User: A phenylalanine at the very end of the chain marks one edge of the site on this target, a bacterial Sel1 repeat family protein.

Target: MNLSESEIMDLNSGLKALEDKHFARAAQLLSPLAEKGEPEAQHRMAVMYQNGLGIHRNETAAALWMKMSADQGYELAWHGMGFMFMEGEGVEKNAQEAIKWFTKGIDAGLIGSMTTLAMMYKEGNGVEKNPEEAERLLKLAGF

Starting minibinder: DLEDLDPEEFESEIIRRLRESKSDDEYDEILDSFDPDRFVSPQEQRLYRRMRRYIRRLIDILRNR

A model of the two together, with the target as the first chain:
């Protein structure tokens, strides 16, 4: 992804607006960058749609933006996709898809993917309960 | 402070604190320190309530190991 100097400035301003909790401003700055394919902006827009931060909540849009970011290898979006398939947020609930995405997060070292997948196996959430795999994942997460 | 974290960084910090805990009392203290109705704006409350539910579920499975 090649951003112009002004687009880099807009990305930085949009991320700063998020840190300052100016959510409507953040959406104005980040939305054009997400449309252009900037993966961090795509992930941020997904979270904002998911939770109604500065924009009307829209789980379908959230899942679309999260998937576009994940397909570019933005690792937090791998965890985000796993969560969306686990819960059925903006996509049809699908534990096998959730496992595939969480496994990508686990391979990248995302502890949240380890603990969330452990919860799925402990609770039997769309999968057969597997307390041994849950325990392995908790230990991998440092518990 | 948890209320100063970006939403994206929050899960990792909570998991780190839980990993460093040595007792159920510390788990409860971590959960009690995170009260979205007290520390976050109304716009953020949905996000942080979701995170609190996740944290509670994680604590439950840790207690039932």
């Amino acid at each position: 992804m090649n951003l112009s100097e002004s687009e880099i400035m807009d990305l930085n301003s949009g991320l700063k607006a998020l840190e300052d909790k100016h959510f409507a401003r953040a959406a104005q700055l980040l939305s054009p960058l997400a449309e252009k394919g900037e993966p961090e902006a795509q992930h941020r827009m997904a979270v904002m749609y998911q939770n109604g931060l500065g924009i009307h909540r829209n789980e379908t849009a959230a899942a679309l933006w999260m998937k576009m970011s994940a397909d570019q290898g933005y690792e937090l979006a791998w965890h985000g996709m796993g969560f969306m398939f686990m819960e059925g947020e903006g996509v049809e609930k699908n534990a096998q898809e959730a496992i595939k995405w969480f496994t990508k997060g686990i391979d990248a070292g995302l502890i949240g993917s380890m603990t969330t997948l452990a919860m799925m196996y402990k609770e039997g959430n769309g999968v057969e309960k597997n307390p041994e795999e849950a325990e392995r994942l908790l230990k991998l997460a440092g518990f | 402070d948890l209320e100063d974290l970006d939403p994206e960084e929050f899960e990792s910090e909570i998991i780190r604190r839980l990993r460093e805990s040595k007792s159920d009392d510390e788990y409860d203290e971590i959960l009690d320190s995170f009260d979205p109705d007290r520390f976050v704006s109304p716009q953020e409350q949905r996000l942080y309530r979701r995170m609190r539910r996740y944290i509670r579920r994680l604590i439950d499975i840790l207690r039932n190991r």

How do they meet?

Model: All structures and outcomes here are computed predictions, untested by experiment. That phenylalanine, the target's Phe143, lies against the binder's first and third helices. The first also reaches the target's His79, while the third runs past its Asn51, Met119 and Leu138. Each mutant is compared with the parent, the best design so far.

User: Does I15A/Q43N/Y54F/R63K make it a weaker binder?

Model: No, a stronger one is predicted, and it becomes the parent. In the first helix, Ala15 keeps target Phe143 but releases Ile111 and Thr115. In the third, Phe54 keeps target Met119 without tyrosine's hydrogen bonds, Asn43 leaves target Phe23, and position 63 stays unengaged. No single substitution can be credited.

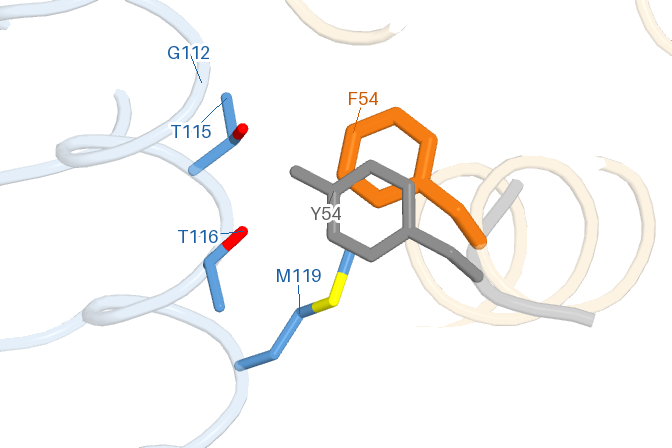
Y54F, old side chain gray and new orange, with target Thr115, Thr116 and Met119 in blue. These views use one predicted model apiece and draw its polar contacts as dashes; the discussion ignores those that don't recur across predictions.

User: Will the target be bound less tightly after E3I/E8L/E44D/L47R?

Model: Yes, less tightly, as modelled. Binder positions 3 and 44 lose salt bridges to target Lys21, and Leu8 cannot make glutamate's hydrogen bonds to the target backbone at Ile111 and Gly112. Arg47 still meets target Asn51.

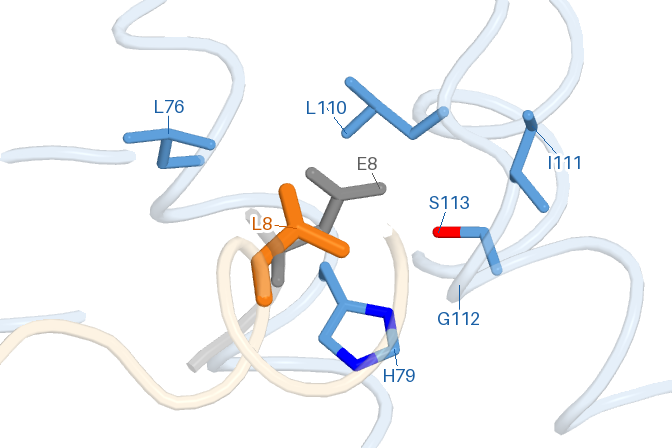
E8L beside target Leu76, His79, Ile111 and Gly112.

User: Would you keep E11F/R50F/L58E/L62Y or drop it?

Model: Drop it; predicted binding suffers greatly. The mutant cannot be placed reliably, so its contacts are unknown. Plausibly, it hurts to remove Arg50's salt bridge to target Glu89 and put a charge where Leu58 meets target Met119.

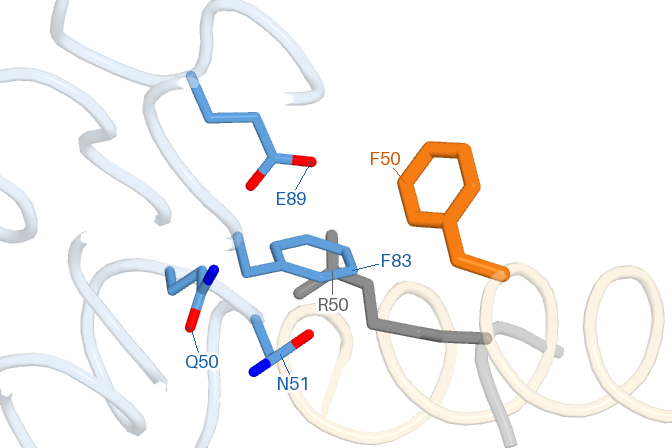
R50F, laid onto the parent's pose, near target Asn51, Phe83 and Glu89.

User: Does E8P alone weaken binding?

Model: Yes, the prediction is weaker. Pro8 still touches target Leu76 and His79 but loses the hydrogen bonds to Ile111 and Gly112. That loss probably matters, though proline may also strain the first helix.

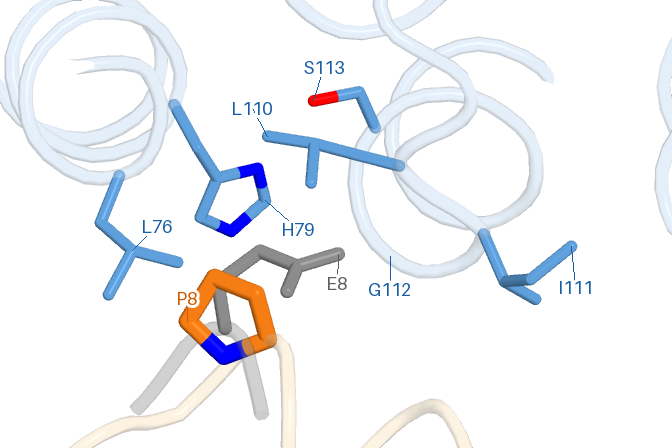
E8P beside target Leu76, His79, Ile111 and Gly112.

User: Is the hold looser after S12I/A15V/R46F/I61D?

Model: Yes, it is computed to be looser. Ile61 nestles among target Ala118, Met119 and Leu138, whereas Asp61 sits near target Glu123, which likely repels it. Phe46 forfeits a salt bridge to target Glu59, Ile12 loses a hydrogen bond to target Gly112, and Val15 only grazes the surface.

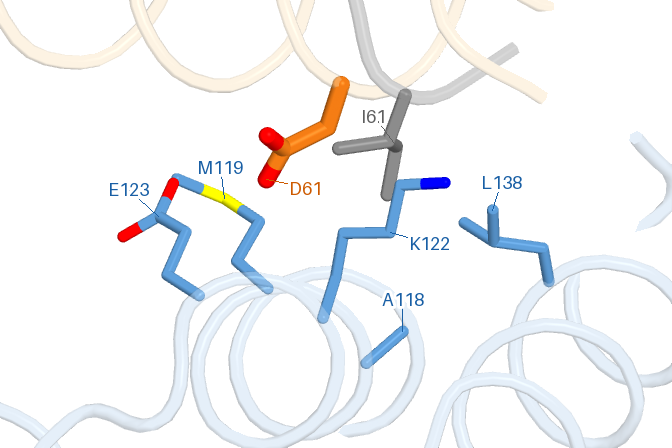
I61D among target Met119, Lys122, Glu123 and Leu138.

User: Keep N43K/R57A or drop it?

Model: Either way; predicted binding hardly shifts, so the parent stays. Binder position 43 remains marginal. Ala57 still touches target Met119 but loses arginine's salt bridge to Glu123, which appears dispensable here.

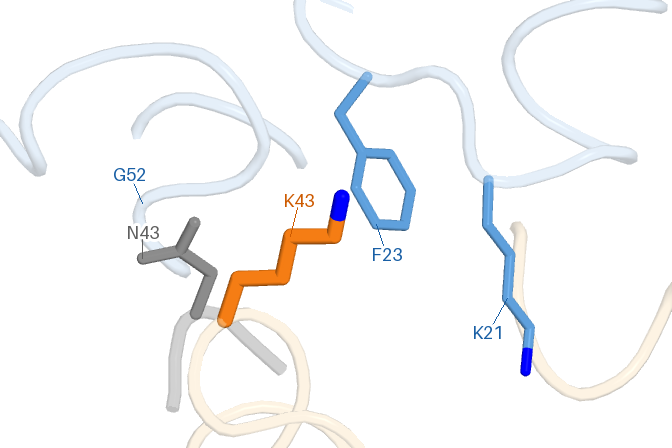
N43K near target Lys21, Phe23 and Gly52.

User: Does E3D/E8D/R46Q/R50N give a weaker binder?

Model: Yes, weaker in the prediction. The shorter Asp8 pairs with target Arg44 instead of reaching the backbone at Ile111 and Gly112. Binder positions 3, 46 and 50 lose salt bridges to target Lys21, Glu59 and Glu89, so the blame may be shared.

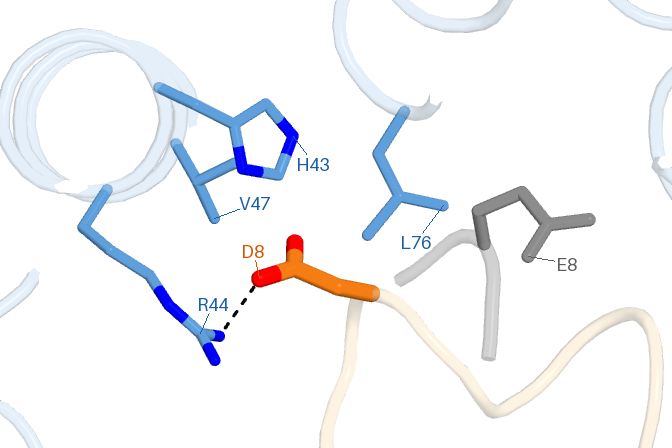
E8D, with the parent laid onto the new pose, near target Arg44 and Leu76.

User: Will D4L/E11R/L18Q/L62V bind less tightly?

Model: Yes, far less tightly, as computed. Arg11 keeps a hydrogen bond to target His79 but not Thr116, and Leu4 finds no lasting partner. Val62 loses target Leu138 and Gln18 sets a polar group against target Phe143, probably eroding that hydrophobic patch.

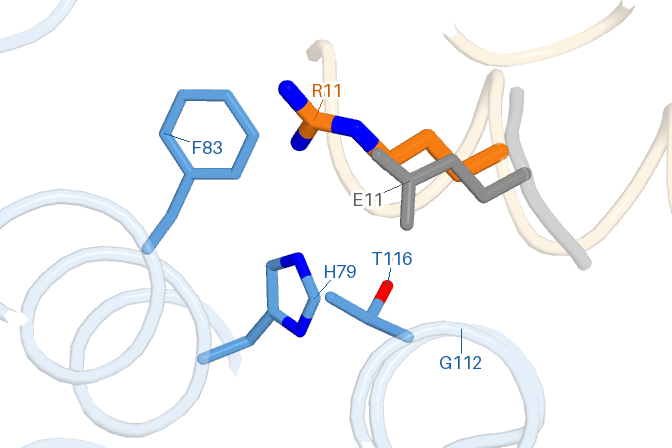
E11R near target His79, Phe83 and Thr116.

User: Would you keep E9D/A15G/E44K/L47F?

Model: Drop it; modelled binding falls sharply. Asp9 leaves target Leu76, and the charge reversal at binder position 44 ends a salt bridge with target Lys21. Gly15 scarcely reaches target Phe143 and may loosen its own helix. Phe47 stays against target Asn51.

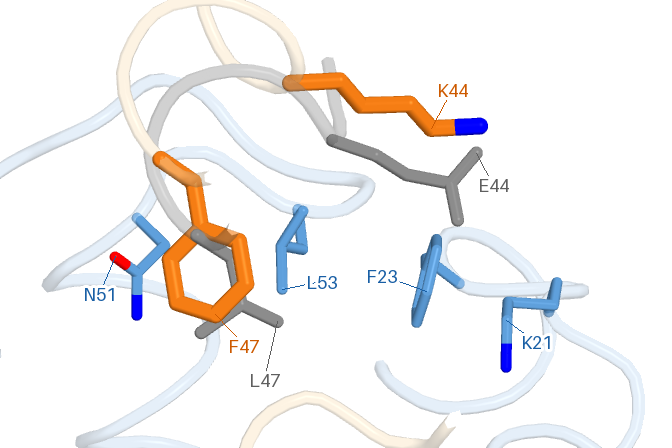
E44K/L47F near target Lys21, Phe23 and Asn51.

User: Is D6S/E11W a weaker binder?

Model: Yes, it is predicted to be weaker. Ser6, in the binder's opening loop, lets go of target His43 and Leu76. Trp11 trades hydrogen bonds to target His79 and Thr116 for contact with Gly112. Binder Glu8 loses its backbone bonds there, suggesting crowding.

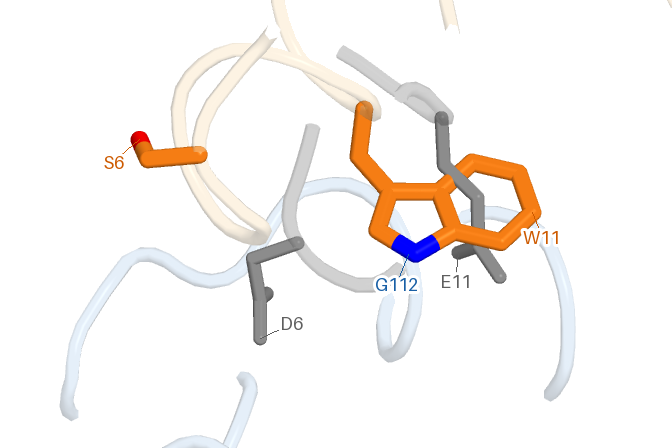
D6S/E11W, with the parent laid onto the new pose, near target Gly112.

User: Will the target be held less tightly after E11A?

Model: No, more tightly by prediction, making this the parent. Ala11 also gives up those hydrogen bonds and rests on target Gly112, but binder Glu8 keeps its hold. A methyl group seems to suit this close approach.

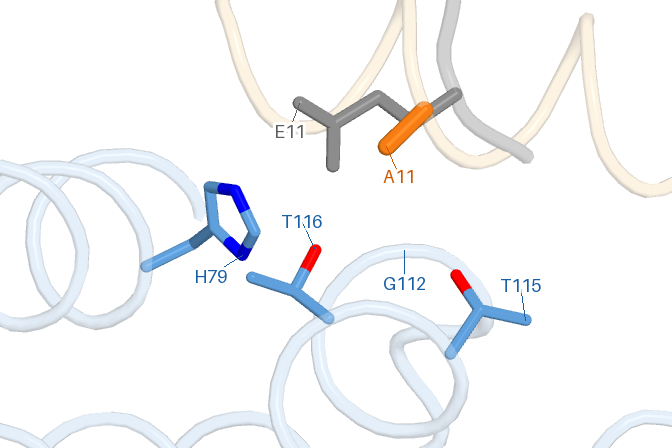
E11A near target His79, Gly112 and Thr116.

User: Keep or drop D4H/D6S?

Model: Keep it as the new parent; predicted binding improves. Where Asp4 has no stable partner, His4 lies against target Leu18, Glu19 and Phe23. Ser6 loses the hydrogen bond to target His43, while binder Glu3 gains a salt bridge to target Lys21. The ring's packing is a plausible cause, though His4 is never tested alone.

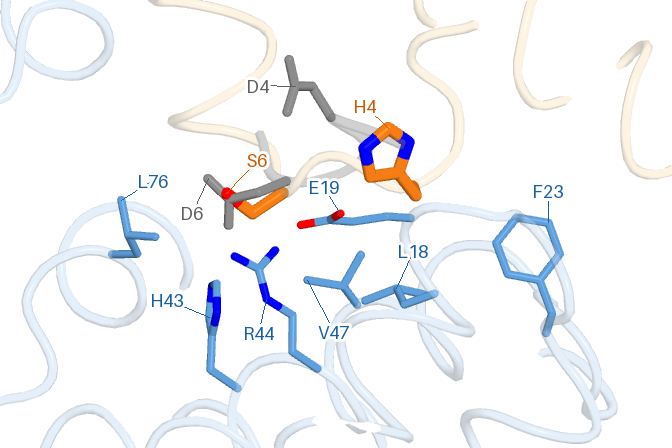
D4H/D6S near target Leu18, Glu19, Phe23 and His43.

User: Does L62T/R65K weaken the binder?

Model: No, computed binding is about unchanged, and the parent stays. Thr62 keeps target Phe143 but not Leu138. Terminal Lys65 sheds arginine's contacts, including a salt bridge to target Glu135. The contacts don't explain why this costs so little.

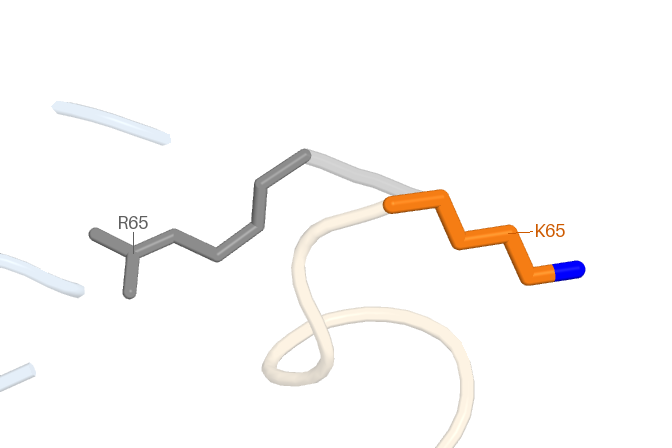
R65K, with the parent laid onto the new pose and no target residue close enough to draw.

User: Is binding less tight after H4I/L62W?

Model: Yes, much less tight, as modelled. Ile4 keeps target Glu19 and Phe23 but loses the target's Leu18. Trp62 loses target Leu138, as the tolerated threonine does, so bulk may be the trouble: binder Leu58 and Arg65 also part from target Thr115 and Glu135.

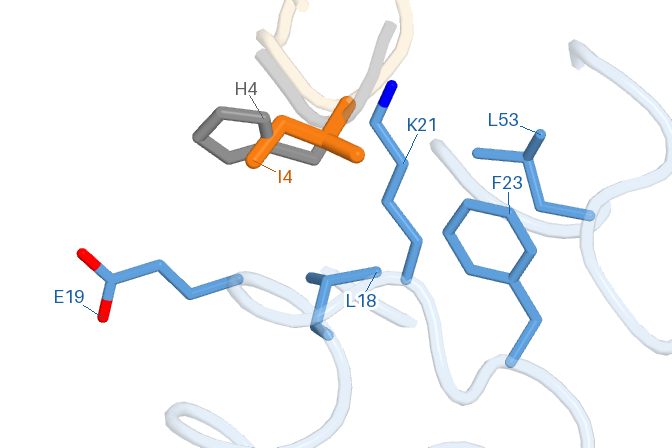
H4I near target Leu18, Glu19 and Phe23.

User: Would you keep E8D/A15G/R19A/N64R?

Model: Drop it; expected binding suffers. Asp8 again misses the target backbone at Ile111 and Gly112, and Ala19 loses a hydrogen bond to target Ala141. Gly15 and Arg64 merely brush target Phe143 and Lys122, respectively.

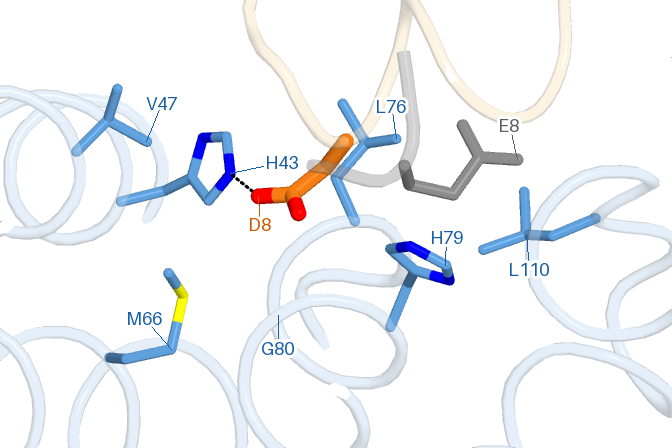
E8D near target His43, Leu76 and His79.

User: Does R19K/F54Y make binding weaker?

Model: No, it is predicted to be much the same, so the parent stands. Lys19 reproduces arginine's contacts with target Ala141, Gly142 and Phe143. Tyr54 regains hydrogen bonds to target Thr115 and Thr116, perhaps only repaying the cost of taking its hydroxyl out of water.

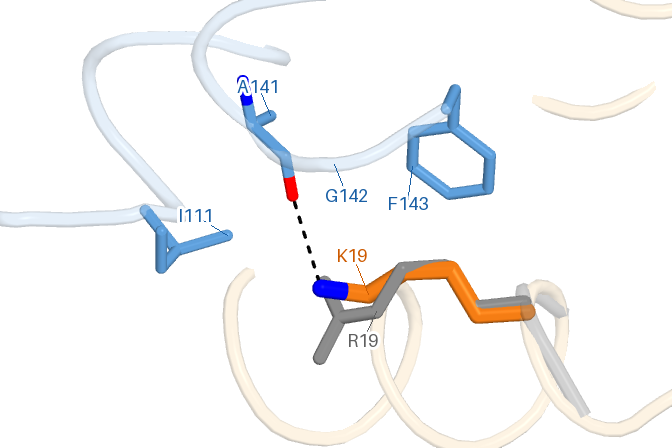
R19K beside target Ala141, Gly142 and Phe143.

User: Will A11T/S12R/R57Q/L58V loosen the hold?

Model: Yes, the modelled hold is looser. The binder's Gln57 lacks arginine's salt bridges to target Glu87 and Glu123, and Val58 exchanges target Thr115 for Phe143. Thr11 and Arg12 add bulk against target Gly112 and Ile111. Since a mutant with Ala57 is tolerated, the lost bridges may not be the main cause.

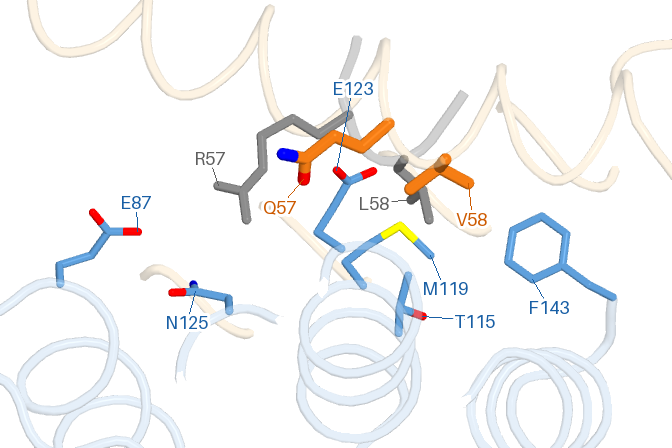
R57Q/L58V near target Glu87, Thr115, Met119 and Glu123.

User: Keep N64Q or drop it?

Model: Either way; predicted binding barely moves, and the parent remains. At the third helix's end, Gln64 leans on target Lys122, replacing a hydrogen bond from the binder's backbone, apparently an even trade.

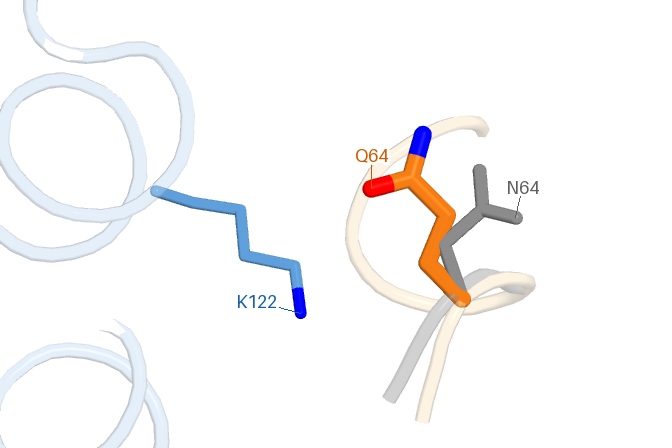
N64Q beside target Lys122.

User: Does N43Q give a weaker binder?

Model: No, computed binding is essentially unchanged, and Asn43 stays. Gln43 loses hydrogen bonds to the target backbone at Asn51 and Gly52, suggesting that they contribute little.

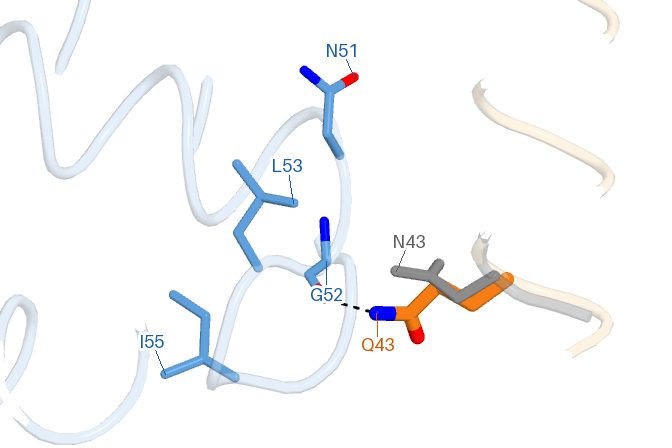
N43Q near target Asn51, Gly52 and Leu53.

User: Which design comes out best, and what does this target want?

Model: The best carries D4H/D6S/E11A/I15A/Q43N/Y54F/R63K. It is predicted to bind far better than the start, with a confidently modelled interface.

Final sequence: DLEHLSPEEFASEIARRLRESKSDDEYDEILDSFDPDRFVSPNEQRLYRRMRRFIRRLIDILKNR

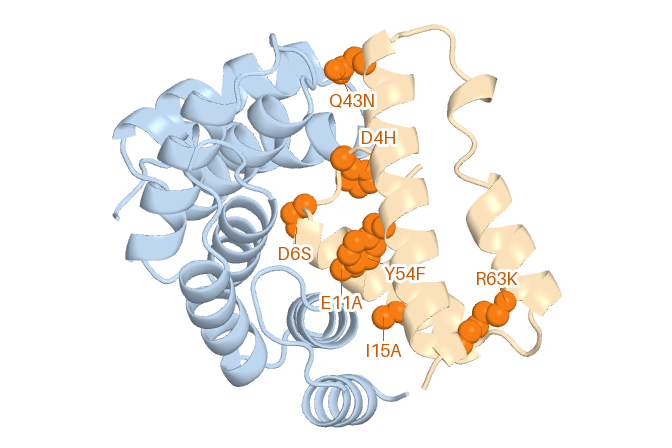
The final complex, target pale blue and binder pale orange, with side chains that differ from the start as orange spheres.

In the binder's first helix, the predictions favor Glu8, long enough to reach the target backbone at Ile111 and Gly112, and a small Ala11 beside it. These preferences have the firmest support, from single substitutions.

Combined substitutions suggest the rest. They favor His4 against target Phe23, Ala15 and the binder's Leu18 around target Phe143, and hydrophobic Leu58 and Ile61 by target Met119, where binder position 54 accepts phenylalanine or tyrosine. They also favor acidic residues facing target Lys21, and binder Arg46 and Arg50 facing target Glu59 and Glu89. Binder positions 43, 64 and 65 appear to tolerate conservative changes.

The predictions argue against replacing the binder's Glu8 and, less certainly, against bulk at its position 11, glycine at 15, acids at 58 or 61, and large aromatic rings at 62.